Editing a nanobody against an HTH merR-type domain-containing protein

The target was an HTH merR-type domain-containing protein: MHAGSHSQINNHRLDAIRQLPLEPMEYCRRWVIPQPGKNYRKVCINALAEVTGISPKTIKDWGTNFHRRPKYVTRMLRQADLINQFKQLVVNGIITLPPDFPCE

The starting nanobody, numbered sequentially along its chain, was: DVQLVESGGGLVQAGGSLRLSCAASGFTISDDITYWGRQAPGKGREWVSGIFGDIDLTYYADSVKGRFTISRDNAKNTLYLQMNNLKPEDTALYYCARLTYGPGRKPYWGQGTQVTVSS

Structure prediction before any mutation:
């Protein structure tokens, strides 16, 4: 509804949401579970490498909280975060997918 | 400790409107996925509408799309469901739920609030 209703706001927000940055530390806080006896930073570096395709060596150079990451990485992580949230809804039976849809 | 308290249910005639509320405590609703589900008598639990934590991305079941609107007030830590053009088929116990981010997480449910739509 173009008269300033939620329908108009939702469409504009959806386009904007896809572009919102997600910092590497927040991505890790959400999706990287601490492992007993393992260094959490090392686990995070490996997870970030897996999701971005960027080498662990390069990711290590982003600093303690990964603040020196390239800007485009934050958009990649936002998109991965949205995919992970969607998968979580499917696994919990909140959303049902067609049988042939790839969900794993 | 986490609590979800639903309110705003009641008896309404077909075509009417209701606004449900879910007051959350023990967590910040903008940090998690929150959603509304419903269960009609003699039927299984059905997902209704959900909202992602920090981005306000919303989802609706096909049966309610265009009639129901999910929203939240982060200052009040409260989730809402505006239900318009209600039908007898919408009669159900409506509950809110919280799903934290992360692998293996399971939903936490409120007690629910009854909505009854008469012909």
């Amino acid at each position: 509804m173009h008269a300033g209703s939620h329908s108009q706001i939702n469409n504009h927000r959806l386009d904007a949401i896809r572009q919102l940055p997600l910092e590497p530390m927040e991505y890790c806080r959400r999706w990287v579970i601490p492992q007993p006896g393992k260094n959490y930073r090392k686990v995070c570096i490996n997870a970030l490498a897996e999701v971005t395709g960027i080498s662990p060596k390069t990711i290590k150079d982003w600093g303690t909280n990964f603040h020196r990451r390239p800007k485009y990485v934050t958009r990649m992580l936002r998109q991965a975060d949205l995919i992970n949230q969607f998968k979580q809804l499917v696994v919990n039976g909140i959303i049902t997918l067609p049988p042939d849809f790839p969900c794993e | 400790d986490v609590q979800l308290v639903e309110s705003g249910g009641g008896l309404v005639q077909a075509g009417g409107s209701l606004r449900l509320s879910c007051a959350a405590s023990g967590f910040t609703i903008s940090d998690d996925i929150t959603y509304w589900g419903r269960q009609a008598p003699g039927k299984g639990r059905e997902w209704v509408s959900g909202i992602f934590g920090d981005i306000d991305l919303t989802y609706y079941a096909d049966s309610v799309k265009g009639r129901f609107t999910i929203s939240r007030d982060n200052a009040k830590n409260t989730l809402y469901l505006q239900m318009n053009n209600l039908k007898p088929e919408d009669t159900a116990l409506y509950y809110c739920a919280r799903l934290t981010y992360g692998p293996g997480r399971k939903p936490y449910w409120g007690q629910g609030t009854q909505v009854t739509v008469s012909s």

All structures and binding outcomes described here were predicted by a model, and none was measured in an experiment.

1. The first mutant carried R105K in the binder's CDR3 and ranked level with the starting design, which remained the template for further edits. Arginine and lysine both made a backbone hydrogen bond to target N92. A main-chain bond can survive a change of side chain, and this swap also preserved the positive charge.

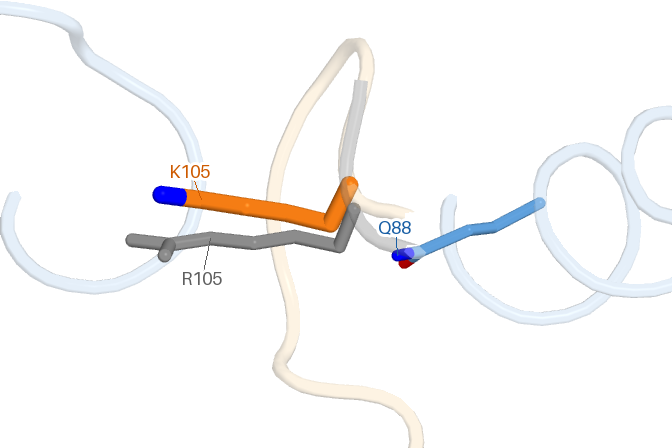
R105K is shown near target Q88, with the old side chain in gray, the new one in orange and the target in blue. Here and below, any dashes link polar atoms that lie close in one sampled model; the description keeps to bonds found in a majority of the models.

2. T100G and Y101F, made together in CDR3, had a neutral predicted effect. Glycine kept the backbone hydrogen bond from position 100 to target Q88, and phenylalanine lay against target R30, W31 and Q85 as tyrosine had. Binder D31 also gained a backbone hydrogen bond to target R29. The threonine side chain and the tyrosine hydroxyl thus seemed dispensable, but neither edit was kept.

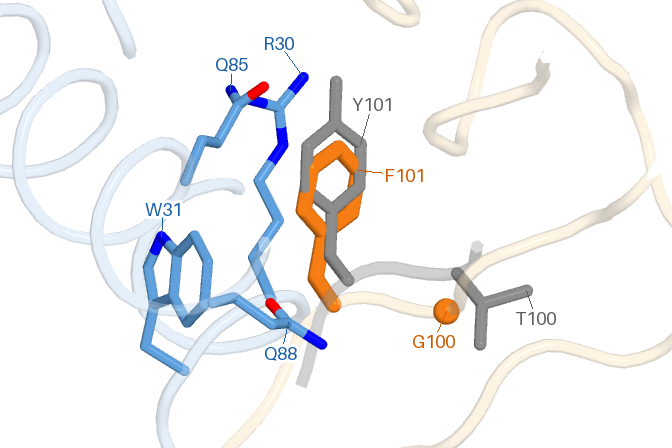
Y101F and T100G are shown with target R30, W31, Q85 and Q88.

3. Pairing T58I in CDR2 with P103M in CDR3 left the ranking about the same and the template unchanged. Position 58 made no lasting contact with either side chain. At 103, proline had rested on target I33, whereas the longer methionine reached target K87 and Q88, possibly trading one patch of packing for another of similar worth.

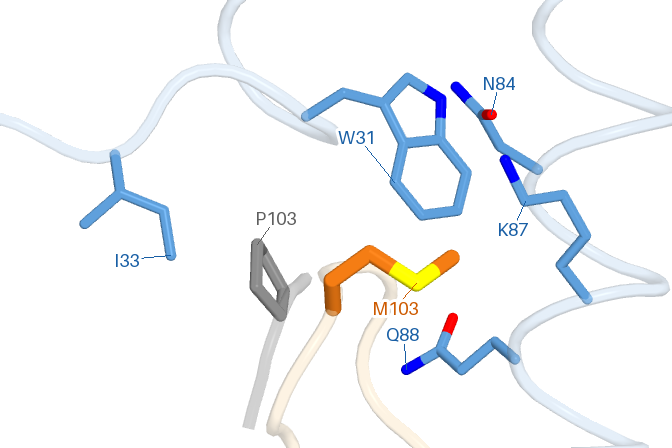
P103M is shown among target W31, I33, N84, K87 and Q88.

4. D56E in CDR2 made no appreciable difference to the prediction and was set aside. Aspartate had only grazed target R13, while glutamate made a backbone hydrogen bond to it, and binder I55 gained contact with target L20. Lengthening the acidic side chain therefore added contacts without improving the rank.

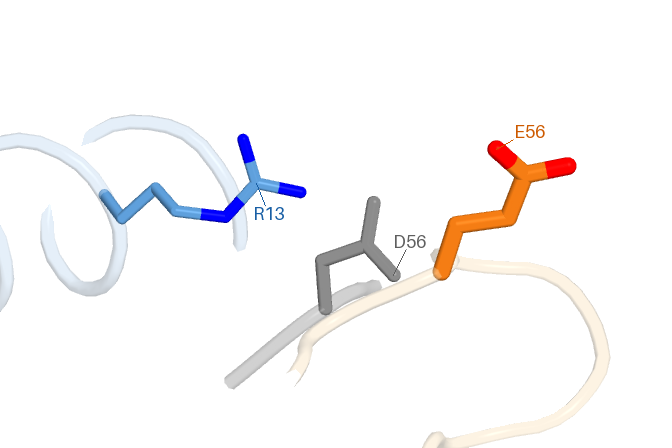
D56E is shown beside target R13.

5. The mutant with G102L and P107H, both in CDR3, ranked lower and was dropped. In the template, G102 made a backbone hydrogen bond to target Q88 and P107 leaned on target N92. The mutant could not be placed reliably on the target, so its contacts were unknown. Leucine may have crowded a turn suited to glycine, or losing proline may have loosened the loop, but the two effects could not be separated.

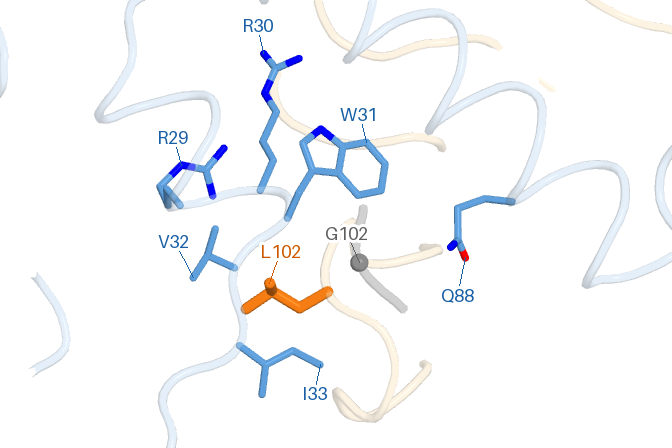
G102L is shown with target R29 through I33 and Q88.

6. With I55G in CDR2 and Y101F in CDR3, the design ranked about even with the template, which stayed in place. Glycine gave up the isoleucine's packing against target I17, and binder I33 lost touch with target L89. F101 again held the ring's place against target R30, W31 and Q85. The contacts did not explain why the lost packing cost so little.

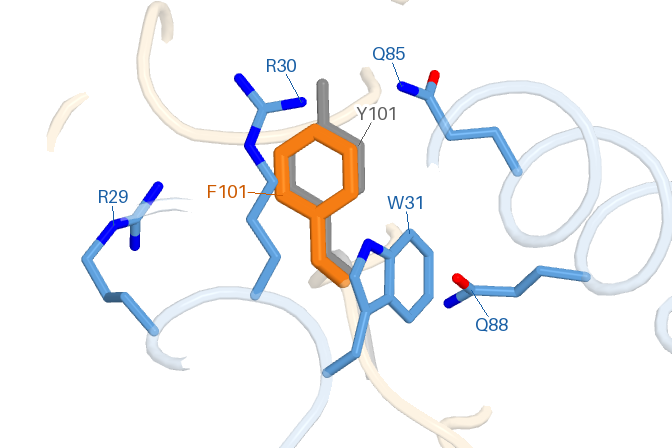
Y101F is shown against target R29, R30, W31, Q85 and Q88.

7. The predicted effect of D56P in CDR2 was positive, and this mutant became the template. Where aspartate had brushed target R13, proline lightly touched target I17 and L20, while binder F52 lost its contact with target L89. Such modest contacts hardly accounted for the gain. Proline restricts the backbone and carries no charge, so it may have steadied the loop or suited the nonpolar surroundings better than either aspartate or glutamate.

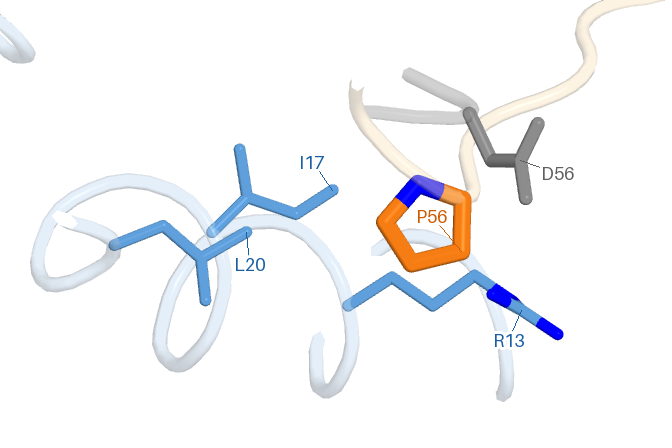
D56P is shown near target R13, I17 and L20.

8. Y59F in CDR2 and R105K in CDR3 together ranked higher, and both joined D56P in the template. Tyrosine had only skimmed target L89 and I94, but phenylalanine settled against these and target I95. Binder F52 regained target L89, binder L57 reached target F86, and K105 kept the backbone bond to target N92. Because R105K alone had been neutral on the earlier template, Y59F was the likelier cause. Removing the hydroxyl plausibly let the ring sit closer to a hydrophobic patch.

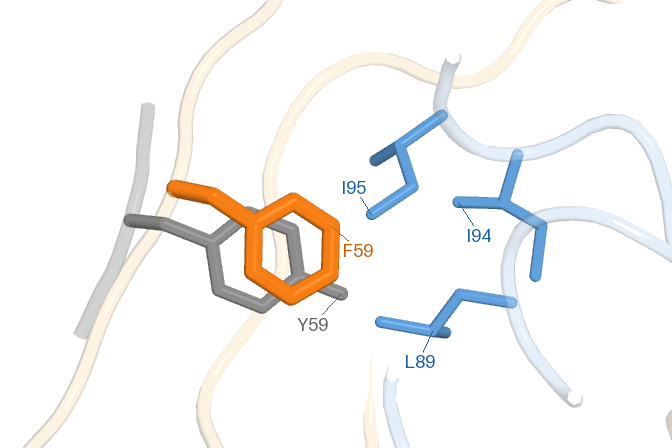
Y59F is shown with target L89, I94 and I95.

9. I55L in CDR2 had a negative predicted effect and was not kept. In this template, isoleucine nestled against target I17, L20 and L82. Leucine retained target I17 and L82 but met R78 in place of L20, and binder L57 lost target F86. The two side chains are isomers, so the loss probably reflected where the chain branches and how that shape fitted the surface.

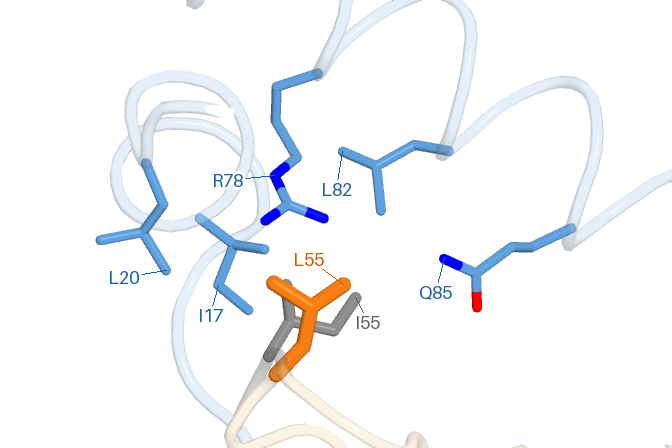
I55L is shown among target I17, L20, R78, L82 and Q85.

10. A mutant combining I55V in CDR2 with K106F in CDR3 ranked lower and was discarded. Valine touched target I17 and R78 but no longer L20 or L82, although binder L57 picked up target L14. Position 106 had only glancing contact with target N92 before and after. Poorer packing at 55 was a plausible cause, though not an isolated one. Since glycine had been tolerated there in mutant 6, any preference for isoleucine may have depended on the CDR2 edits adopted since.

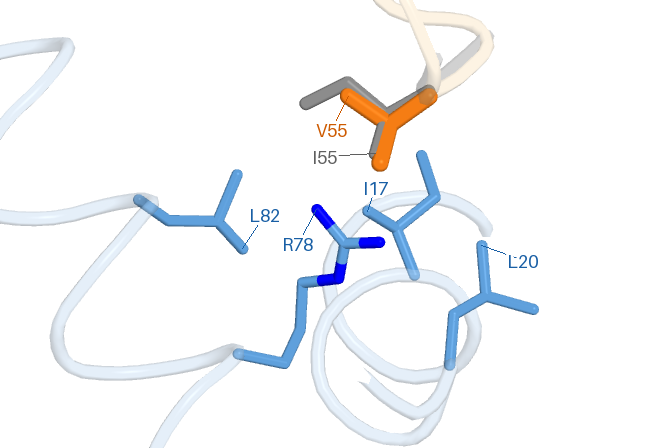
I55V is shown with target I17, L20, R78 and L82.

11. For G102M in CDR3, the predicted effect was negative, so glycine stayed. Methionine lay against target I33 and binder L99 gained contact with target N92, but the backbone hydrogen bonds from binder positions 100 and 102 to target Q88 disappeared. Binder W47 and F59 also lost target I95. A bulky side chain at 102 probably displaced the main chain from its partner, a reading that also fitted the leucine in mutant 5.

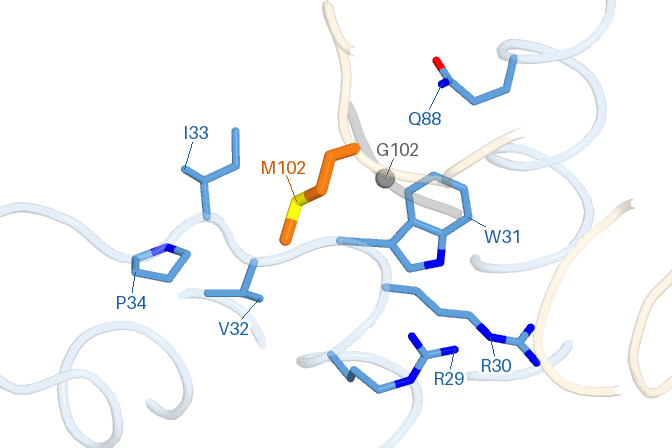
G102M is shown with target R29 through P34 and Q88.

12. L57R in CDR2, together with Y101F in CDR3, ranked far lower and was rejected. L57 had lain against target I17 and F86, and Y101 against target R30, W31 and Q85, but the model found no dependable arrangement for the mutant complex. Y101F had been tolerated in mutants 2 and 6, so suspicion fell on the arginine, whose charge would be costly to bury among hydrophobic residues.

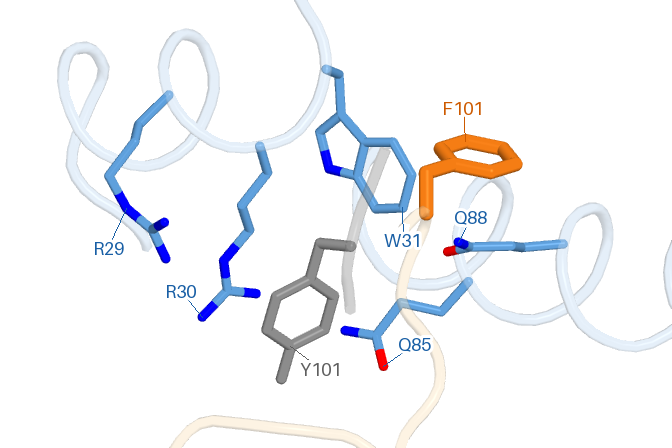
Y101F is shown with target R29, R30, W31, Q85 and Q88, with the mutant laid onto the template's pose.

13. K105V in CDR3 left the rank essentially where it was, and the template kept its lysine. Valine made the same backbone hydrogen bond to target N92 as lysine and arginine had. Neither length nor positive charge appeared to matter at this position, as expected of a contact made by the main chain.

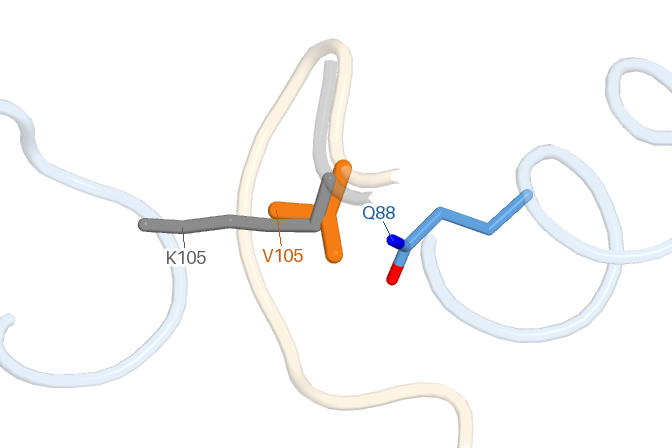
K105V is shown near target Q88.

14. Combining L57F in CDR2 with Y101F in CDR3 gave a negative predicted effect, and neither was adopted. F57 kept the leucine's contacts with target I17 and F86 and added target P102, but binder F59 lost target I94. The contacts at binder position 101 were unchanged. The larger ring at 57 may have disturbed nearby packing, which, with mutant 12, suggested a preference for a nonpolar side chain of moderate size.

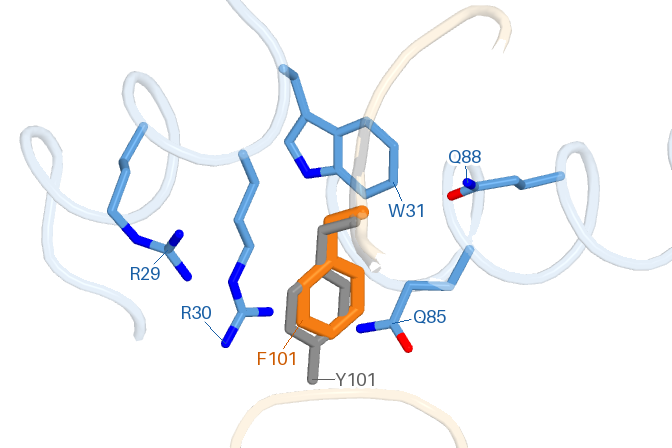
Y101F is shown beside target R29, R30, W31, Q85 and Q88.

15. The mutant carrying P56D in CDR2 and Y101F in CDR3 ranked far lower, leaving the template as it was. Proline by now sat against target R13 and I17, whereas the restored aspartate found no stable partner. F101 preserved the tyrosine's contacts. Since D56P alone had helped in mutant 7, its reversal was the likely cause, perhaps through both lost packing and a more flexible loop.

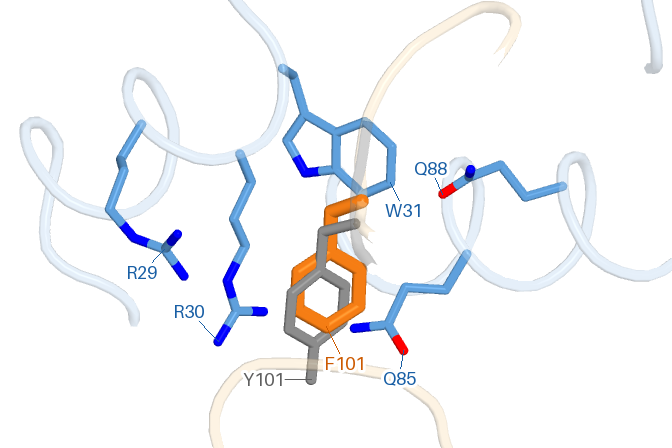
Y101F is shown amid target R29, R30, W31, Q85 and Q88.

16. The single edit D54T in CDR2 had a strongly negative predicted effect and was dropped. Aspartate had formed salt bridges with target R30 and R78, despite the like charge of target D81 nearby. Threonine offered only a hydrogen bond to target R78, and binder I55 and L57 lost target L20 and F86, respectively. A neutral hydroxyl apparently could not replace a carboxylate between the arginines, even though it removed any repulsion from target D81.

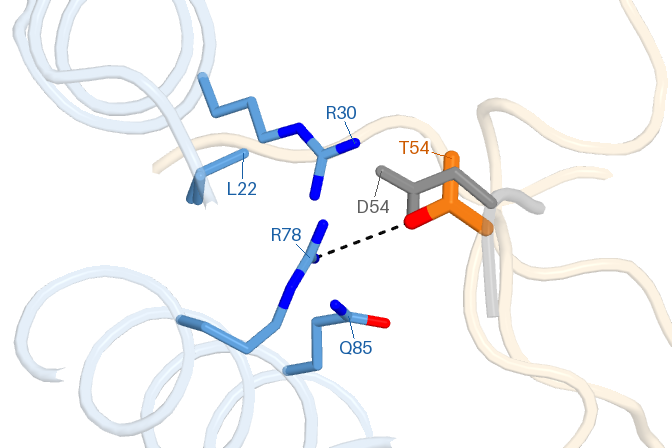
D54T is shown with target L22, R30, R78 and Q85.

17. D54I, at the same position, ranked far lower than the template and was not retained. Isoleucine could not make the aspartate's salt bridges to target R30 and R78, and the modelled complex became too uncertain to read contacts from. With a polar and a nonpolar replacement both faring badly, negative charge seemed to be what this site needed.

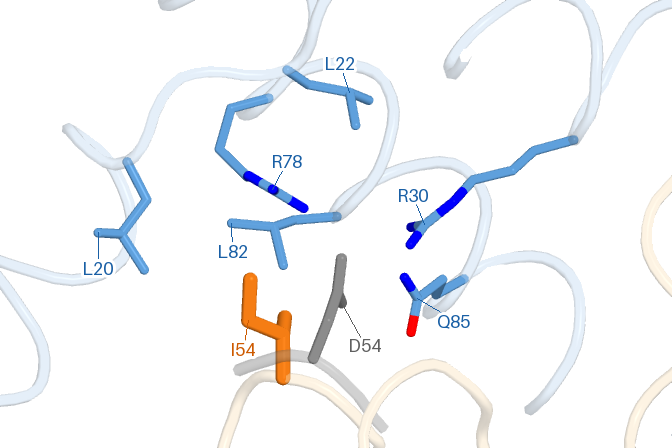
D54I is shown among target L20, L22, R30, R78, L82 and Q85.

18. When D54I was joined by Y101F, the predicted effect was strongly negative, and the template stood. Both original side chains had touched target R30, but the mutant had no trustworthy placement on the target. D54I alone had been enough for a large drop, and removing the hydroxyl at 101 did not rescue it.

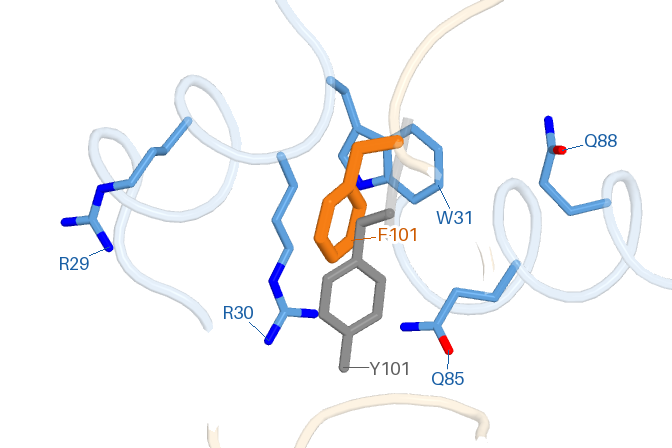
Y101F is shown next to target R29, R30, W31, Q85 and Q88.

19. With I33N in the binder's CDR1, the design ranked higher, and the edit was carried forward. Isoleucine had pressed against target Q85 and L89. Asparagine instead formed a hydrogen bond to target Q85, while binder Y35 took up contact with target L89. There were losses too: framework W47 gave up its hydrogen bond to the backbone of target I94 and its contact with target I95, and binder F52 left target F86. Giving the glutamine's amide a polar partner may have outweighed these.

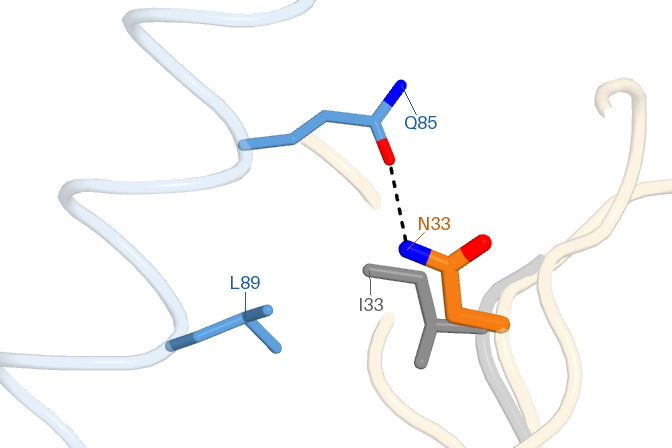
Binder I33N is shown with target Q85 and L89.

Mutant 19 was the best design overall. It carried I33N, D56P, Y59F and R105K, ranked far higher than the start, and had a confidently predicted interface.

Its sequence was: DVQLVESGGGLVQAGGSLRLSCAASGFTISDDNTYWGRQAPGKGREWVSGIFGDIPLTFYADSVKGRFTISRDNAKNTLYLQMNNLKPEDTALYYCARLTYGPGKKPYWGQGTQVTVSS

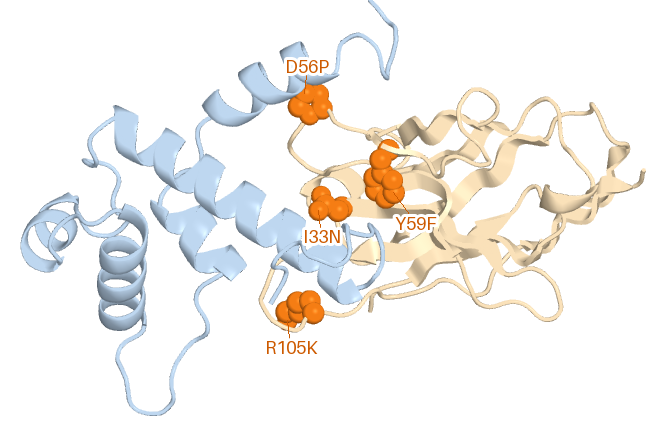
The whole final complex is shown with the target in pale blue, the binder in pale orange and the side chains that differ from the start as orange spheres.

Against this target, the predictions most clearly favored aspartate at binder position 54, paired with target R30 and R78. Beside it they favored a nonpolar stretch of I55, P56 and L57 over target I17 and its neighbors. Shape appeared to count here as well as hydrophobicity, although position 57 was never changed alone. Binder Y35, W47, F52 and F59 covered the patch around target L89 and I94, with phenylalanine probably preferable to tyrosine at 59. At binder position 33, an asparagine able to hydrogen-bond to target Q85 was preferred to isoleucine.

In CDR3, the favored designs held target Q88 and N92 through the backbone at positions 100, 102 and 105, and in the final design G102 also bonded to the backbone of target R30. An aromatic ring at 101 lay on target R30, W31 and Q85, with its hydroxyl apparently optional, and the side chains at 100, 103 and 105 tolerated the changes tried. The predictions argued against removing the charge at 54, restoring aspartate at 56 or adding bulk at 102. Less certainly, they argued against reshaping I55 once P56 and F59 were in place, and against a charged or larger side chain at 57.